Scientist: How does a binder grip a surface that mixes greasy side chains with lysines and exposed backbone? That is the problem at this site on the archaeal transcription elongation factor Spt4.

The target sequence is MARRTSLVACKNCGTLVPRGSKVCPECGSTQFTENWSGMLVIIDPENSAIARELGIEKPVRKAILIGKKVMI

The starting nanobody is QVQLQESGGGLVQPGGSLRLSCAASGLISSIKVVGWFRQAPGKEREFVAMILPVLNIADYADSVKGRFTISRDNGKNTVYLQMDSLKPEDTAVYYCAAASSLPALVDLPENYDSWGQGTQVTVSS

Folding the sequences together gives this model.
Amino acid sequence: MARRTSLVACKNCGTLVPRGSKVCPECGSTQFTENWSGMLVIIDPENSAIARELGIEKPVRKAILIGKKVMI
Amino acid sequence: QVQLQESGGGLVQPGGSLRLSCAASGLISSIKVVGWFRQAPGKEREFVAMILPVLNIADYADSVKGRFTISRDNGKNTVYLQMDSLKPEDTAVYYCAAASSLPALVDLPENYDSWGQGTQVTVSS
Repeated sequence: MARRTSLVACKNCGTLVPRGSKVCPECGSTQFTENWSGMLVIIDPENSAIARELGIEKPVRKAILIGKKVMI
Repeated sequence: QVQLQESGGGLVQPGGSLRLSCAASGLISSIKVVGWFRQAPGKEREFVAMILPVLNIADYADSVKGRFTISRDNGKNTVYLQMDSLKPEDTAVYYCAAASSLPALVDLPENYDSWGQGTQVTVSS
């Protein structure tokens, strides 16, 4: 956890943004946490088997877990 | 609809090991999370471990970290719980469960929509 201090996760949708961000660009929430683990990055969902399995249709950078909550 | 069947339970001495299996059938493509829970007599069903099968990412209850390992079998619809360094307090009926919806708090039984019938693990002193 500690060494990923440059990114925080939106508590509502899991989107990872730089520390100090005020508003989540994806959902508009102002609630963020450093208590996240796992990062899923999909750049080209049309060519990603993982994106197909997860039903992801757009590029993402999200936390997988916030505490015990699986986000994605 | 998803069907889950546990196996591998039994009687073991403290410090021993068991490997539980959870075989899934039916609409297995809908499974997002597989979890293991346990229930001792007179207690509530308690979270043990979970795995995200697509990402192969796992998490554990604090009480079992370092002793239990959840995994999945490539090419098969089976999830395993390897239980090492067993203690009498691990005695319980162990259930596997599947959740088809995210996001979800994985340590809450109510977020799981399919359940196995359970397998007894008894650790005798």

Colleague: It has to bury the grease while giving the polar groups partners. Every structure and effect here is computed, not measured. Numbering runs sequentially along each chain, with no antibody scheme, and mutations are always in the binder.

Scientist: In CDR2, V54 lies against target E53 and L54, and I57 against target I64. Would V54→I with I57→Q be a step backward?

Colleague: No, a large predicted step forward, and this mutant becomes the parent. Both positions keep their partners, so the contacts don't explain the gain.

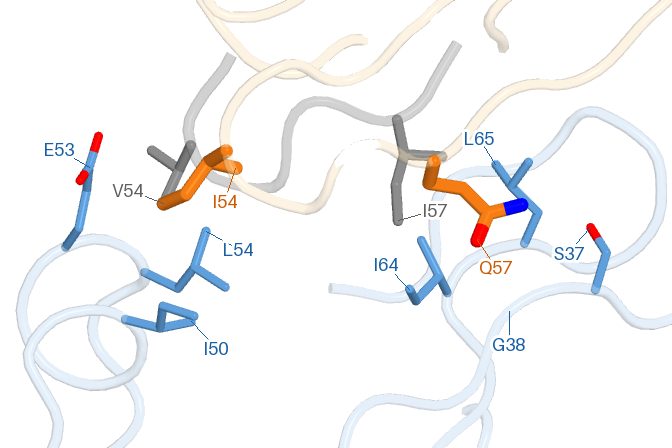
V54→I and I57→Q near target E53, L54 and I64, with old side chains gray, new ones orange and target residues blue. The close-ups each come from a single predicted structure, whose polar contacts are dashed; the text counts only contacts that most of the models share.

Scientist: L55 touches target I50 and I64, and L102 in CDR3 touches target I72. Is the L55→I, L102→V mutant worse at binding than the parent?

Colleague: Yes, far worse in the prediction. No reliable pose emerges, so neither mutation can be singled out.

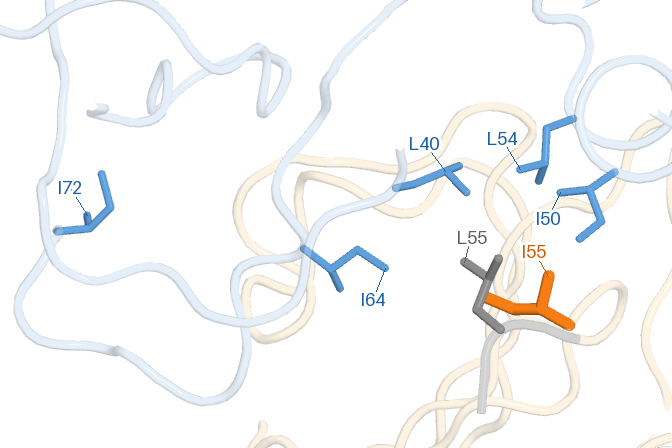
L55→I near target I50, L54, I64 and I72.

Scientist: From those same contacts, is the nanobody a worse binder after L55→F with L102→V?

Colleague: Yes, it is predicted to bind worse. F55 meets target L54, I64 and I72, while V102 shifts to target V70. Only position 55 differs from the previous mutant, so phenylalanine seems better tolerated here than isoleucine.

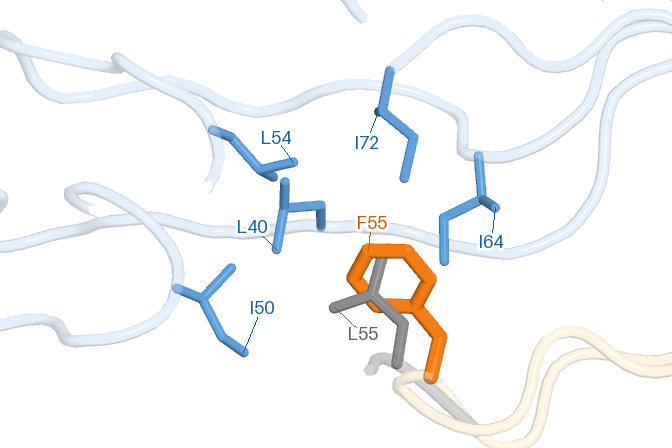
L55→F among target I50, L54, I64 and I72.

Scientist: Q57 rests on target I64, A104 pairs backbones with target V70, and D107 touches target K68. Do Q57→M, A104→V and D107→Y improve binding?

Colleague: No, predicted binding is much worse. Those contacts persist, but framework F47 leaves target K68. Removing an acid beside that lysine may contribute.

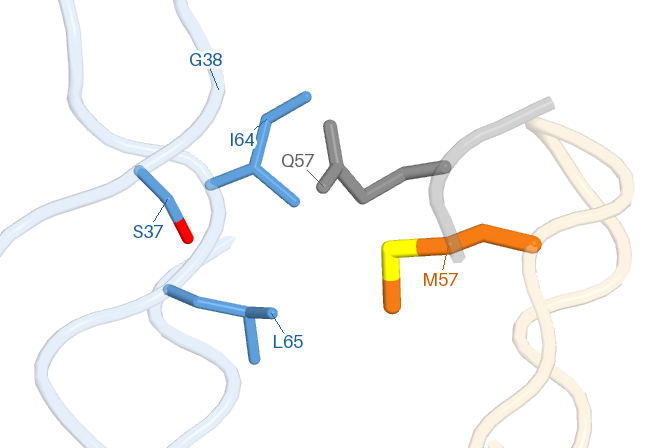
Q57→M near target S37, I64 and L65.

Scientist: Would I54→K with A104→Y set us back? I54 sits against target E53 and L54, and A104 has that backbone bond.

Colleague: Yes, computed binding drops sharply, and the pose is uncertain. A charge beside the target's leucine or a bulky ring at 104 could be responsible.

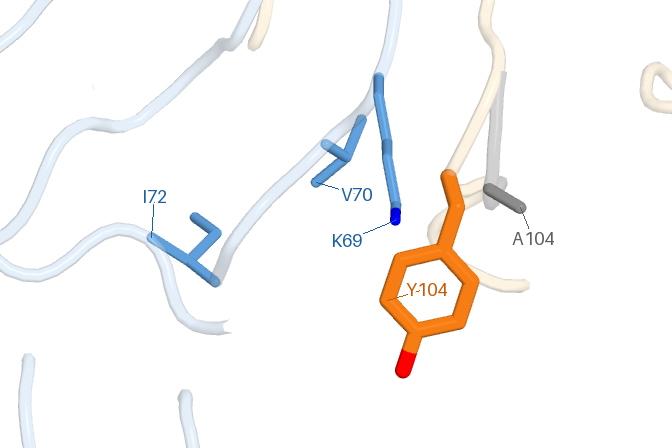
A104→Y near target K69, V70 and I72, with the mutant laid onto the parent's pose.

Scientist: L102 contacts target I72, P103 grazes target V70, and V106 pairs backbones with target K68. Is the L102→F, P103→S, V106→W mutant worse than the parent?

Colleague: Yes, far worse as modelled. Both rings add contacts, but target K68 loses its salt bridge to D59, its hydrogen bond to Y60 and its packing with F47. The tryptophan may disturb that network.

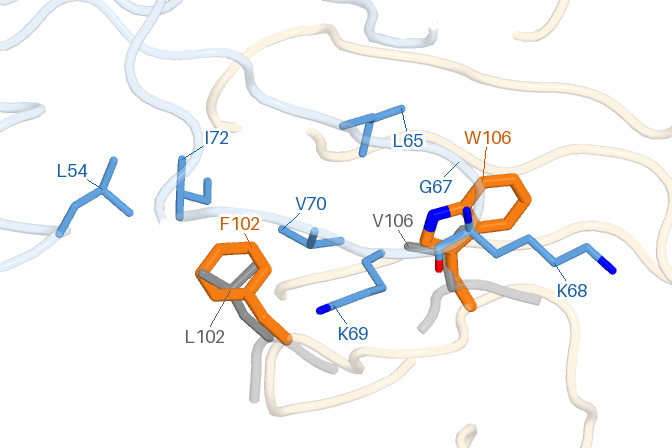
V106→W and L102→F near target L54, K68, K69, V70 and I72.

Scientist: A58 has no steady partner, and A104 holds target V70 through its backbone. Do we have a worse binder after A58→T and A104→E?

Colleague: No, it is predicted to bind better and becomes the parent. E104 keeps the backbone bond and lies against target K69, where its negative charge plausibly helps. T58 only brushes target L65, while Q57 gains a hydrogen bond to target S37.

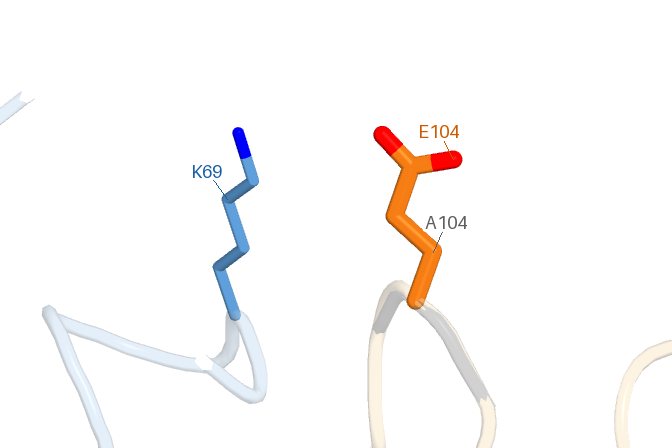
A104→E beside target K69.

Scientist: L52 skims target I64 and I72, and L102 leans on that I72. Does L52→F with L102→V improve binding?

Colleague: No, the prediction is roughly neutral, so the parent stays. F52 reaches target L54 and V102 reaches target V70, apparently trading one nonpolar contact for another. L102→V alone therefore seems an unlikely cause of the earlier losses.

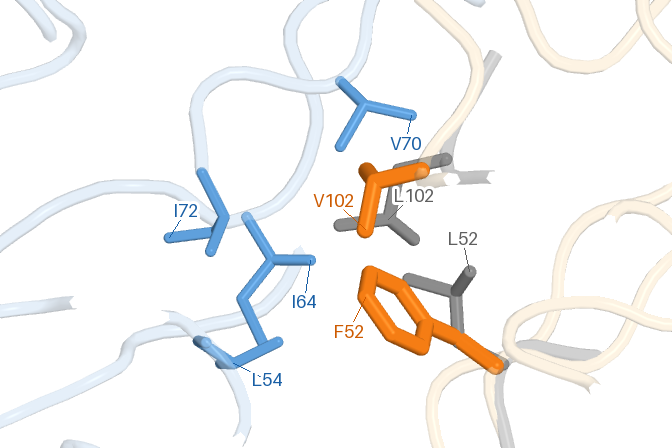
L102→V and L52→F near target L54, I64, V70 and I72.

Scientist: Q57 bonds to target S37 and touches target I64 and L65, while E104 meets target K69. Would Q57→I with E104→A be a step backward?

Colleague: Yes, a large predicted one. Of those side-chain contacts only the one with I64 survives, and K32 in CDR1 loses its salt bridge to target E53. Polar groups seem valuable at one or both positions.

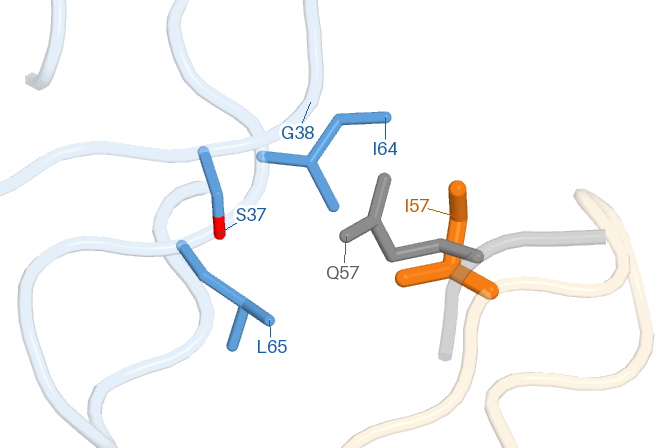
Q57→I near target S37, I64 and L65.

Scientist: Now pair Q57→I with V106→I, where the valine packs and pairs backbones with target K68. Is that mutant worse than the parent?

Colleague: Yes, worse in the prediction. Both isoleucines touch target L65, but the bond to target S37 is gone again. Glutamine may suit 57 because it can both pack and hydrogen-bond.

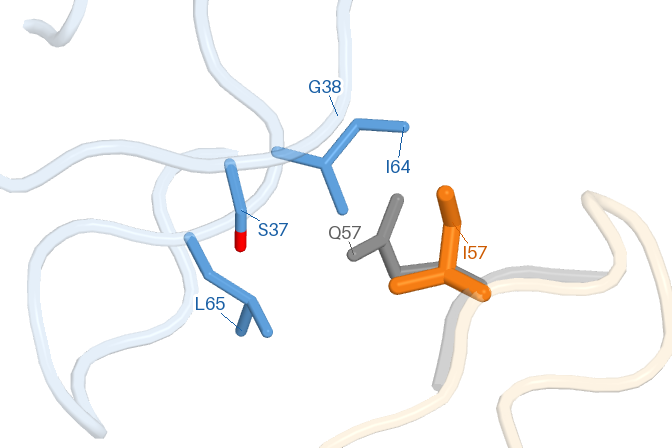
Q57→I beside target S37, G38, I64 and L65.

Scientist: K32 bridges to target E53, L55 covers target I50 and I64, and L105 lies along target K68 and K69. Is this a worse binder after K32→F, L55→G and L105→I?

Colleague: Yes, it is expected to bind far worse. I105 keeps both partners, but F32 cannot form the salt bridge and G55 makes no steady contact. Those two losses are the likelier causes.

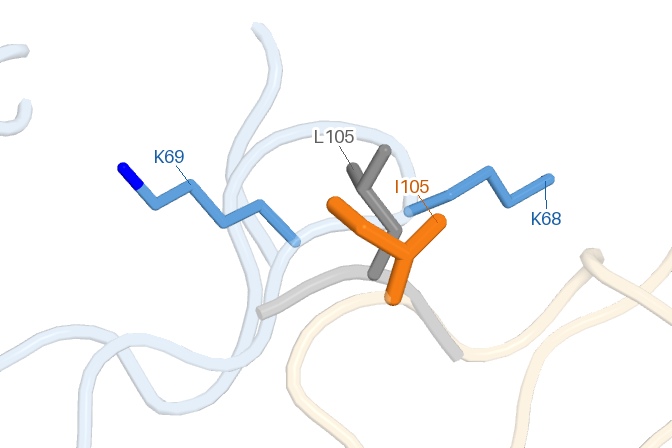
L105→I beside target K68 and K69.

Scientist: Do L55→S, D59→S and E104→Q improve binding? They replace that same leucine, the salt bridge to target K68 and the acid beside target K69.

Colleague: No, computed binding is much worse. S55 hardly reaches target I64, S59 offers K68 a hydrogen bond without a charge, and Q104 keeps just its backbone bond. Lost burial and lost charge pairing probably both count.

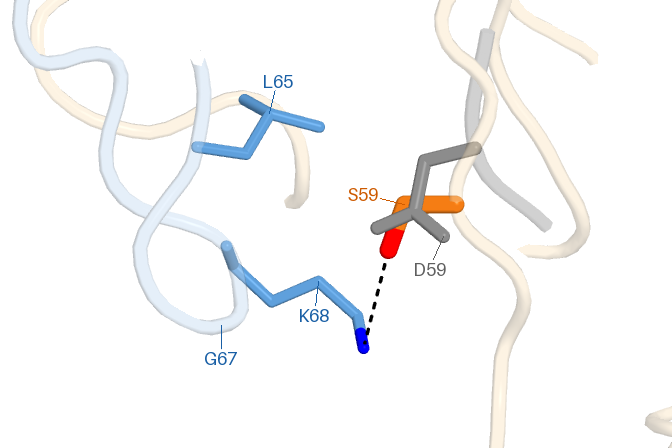
D59→S near target L65, G67 and K68.

Scientist: L52 skims target I64 and I72, I54 meets target E53 and L54, and L102 meets target I72. Would L52→Q, I54→L and L102→F be a setback?

Colleague: Yes, a large one in the prediction, and the nanobody docks differently. Q52 goes to target I66, and F102 to target K11, N12, C13 and I66. With the whole pose shifted, individual effects are unreadable.

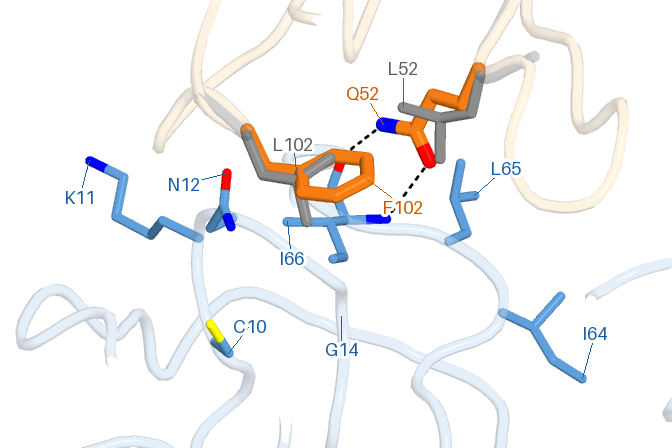
L102→F and L52→Q near target K11, N12 and I66, with the parent laid onto the new pose.

Scientist: I54 still has its two helix partners, and L105 the two target lysines. Is the I54→F, L105→S mutant worse at binding?

Colleague: Yes, it is modelled as worse. F54 only grazes target E53, and S105 scarcely reaches the lysines. The ring may fit poorly, and serine is probably too short to cover their hydrocarbon stems.

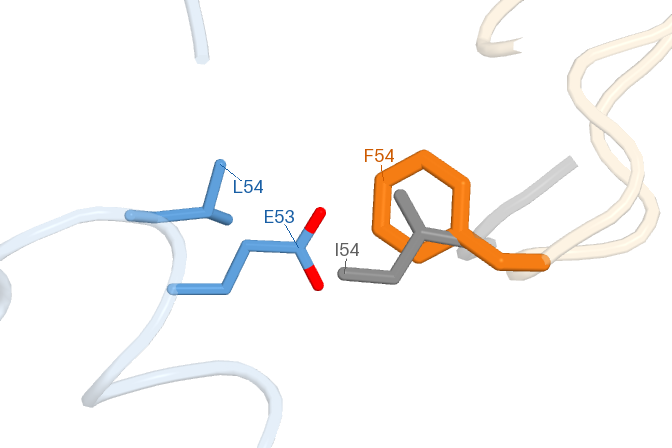
I54→F beside target E53 and L54.

Scientist: Take L52, loosely against target I64 and I72, L102 on that I72, and L105 on the lysines. Do L52→F, L102→P and L105→Y leave a worse binder?

Colleague: No, predicted binding is about the same, and the parent stays. F52 contacts target L54 and I72, P102 touches only lightly, and Y105 covers both lysines. These positions seem tolerant, though the mutations could offset each other.

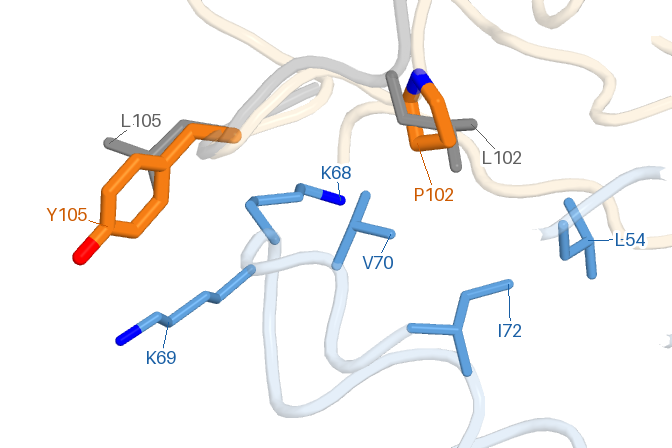
L105→Y and L102→P near target K68, K69, V70 and I72.

Scientist: Do L52→I, I54→L and L55→V improve binding? L52 makes its light contacts, I54 touches target E53 and L54, and L55 touches target I50 and I64.

Colleague: Yes, the prediction improves, making this the parent. Binder L54 adds target I50, V55 sits on target I64 and I72, and I52 just brushes I64. The loop may share out the greasy patch better. Since I54→L also appears in the mutant that docks differently, its neighbors probably matter.

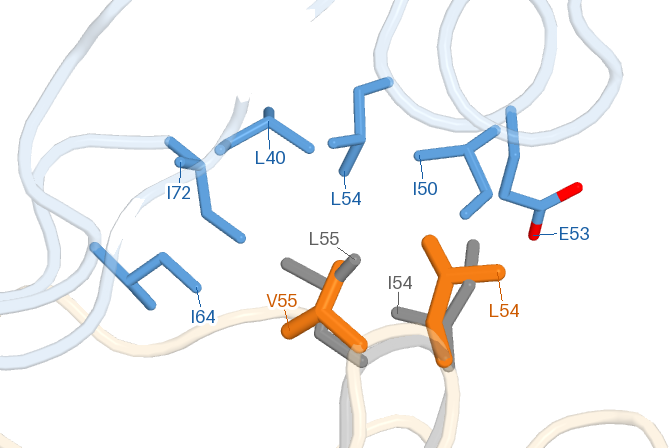
L55→V and I54→L among target I50, E53, L54, I64 and I72.

Scientist: V55 now has target I64 and I72, and E104 has target K69. Would V55→L with E104→A be a step backward?

Colleague: Yes, predicted binding worsens. L55 contacts target I50, L54 and I64 but not I72, and A104 loses K69. Either change could matter, though every mutant that removes E104 fares worse.

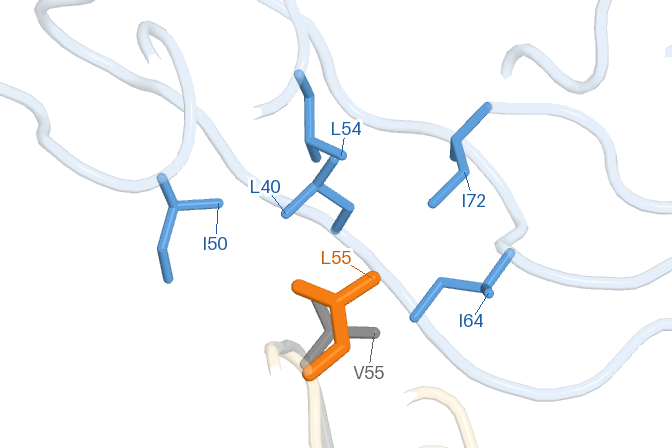
V55→L among target I50, L54, I64 and I72.

Scientist: Which design comes out best overall?

Colleague: The one carrying L52→I, V54→L, L55→V, I57→Q, A58→T and A104→E. It is predicted to bind far better than the start, with a confidently modelled interface.

Its sequence is QVQLQESGGGLVQPGGSLRLSCAASGLISSIKVVGWFRQAPGKEREFVAMIIPLVNQTDYADSVKGRFTISRDNGKNTVYLQMDSLKPEDTAVYYCAAASSLPELVDLPENYDSWGQGTQVTVSS

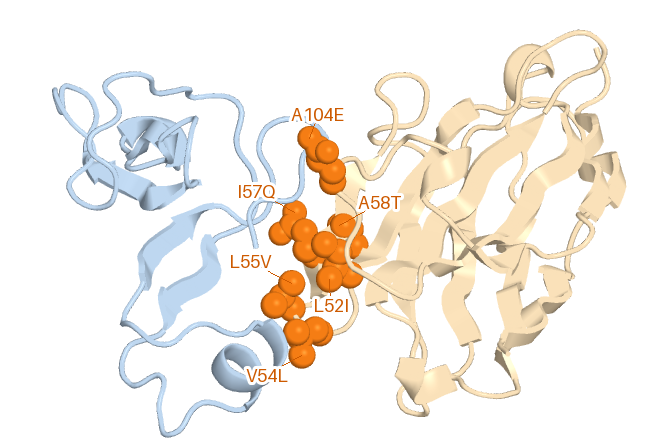
The whole final complex, with the target pale blue, the binder pale orange and side chains that differ from the start as orange spheres.

Scientist: So what does this target want from a binder?

Colleague: The predictions favor aliphatic side chains at binder 54 and 55, best as leucine and valine alongside I52, covering target I50, L54, I64 and I72. They favor glutamine at 57 for target S37, I64 and L65, and complementary charges: K32 for target E53, D59 for target K68 and E104 near target K69. Binder 104 and 106 pair backbones with target V70 and K68, while F47, Y60 and D107 also surround that lysine. Position 105 seems to need enough bulk to cover both lysine stems, and 52 and 102 accept several nonpolar shapes.

They disfavor glycine, serine or isoleucine at 55, lysine or phenylalanine at 54, tryptophan at 106, and removing the acids near the target's lysines. Each mutation comes with others, so these preferences are inferences from combinations.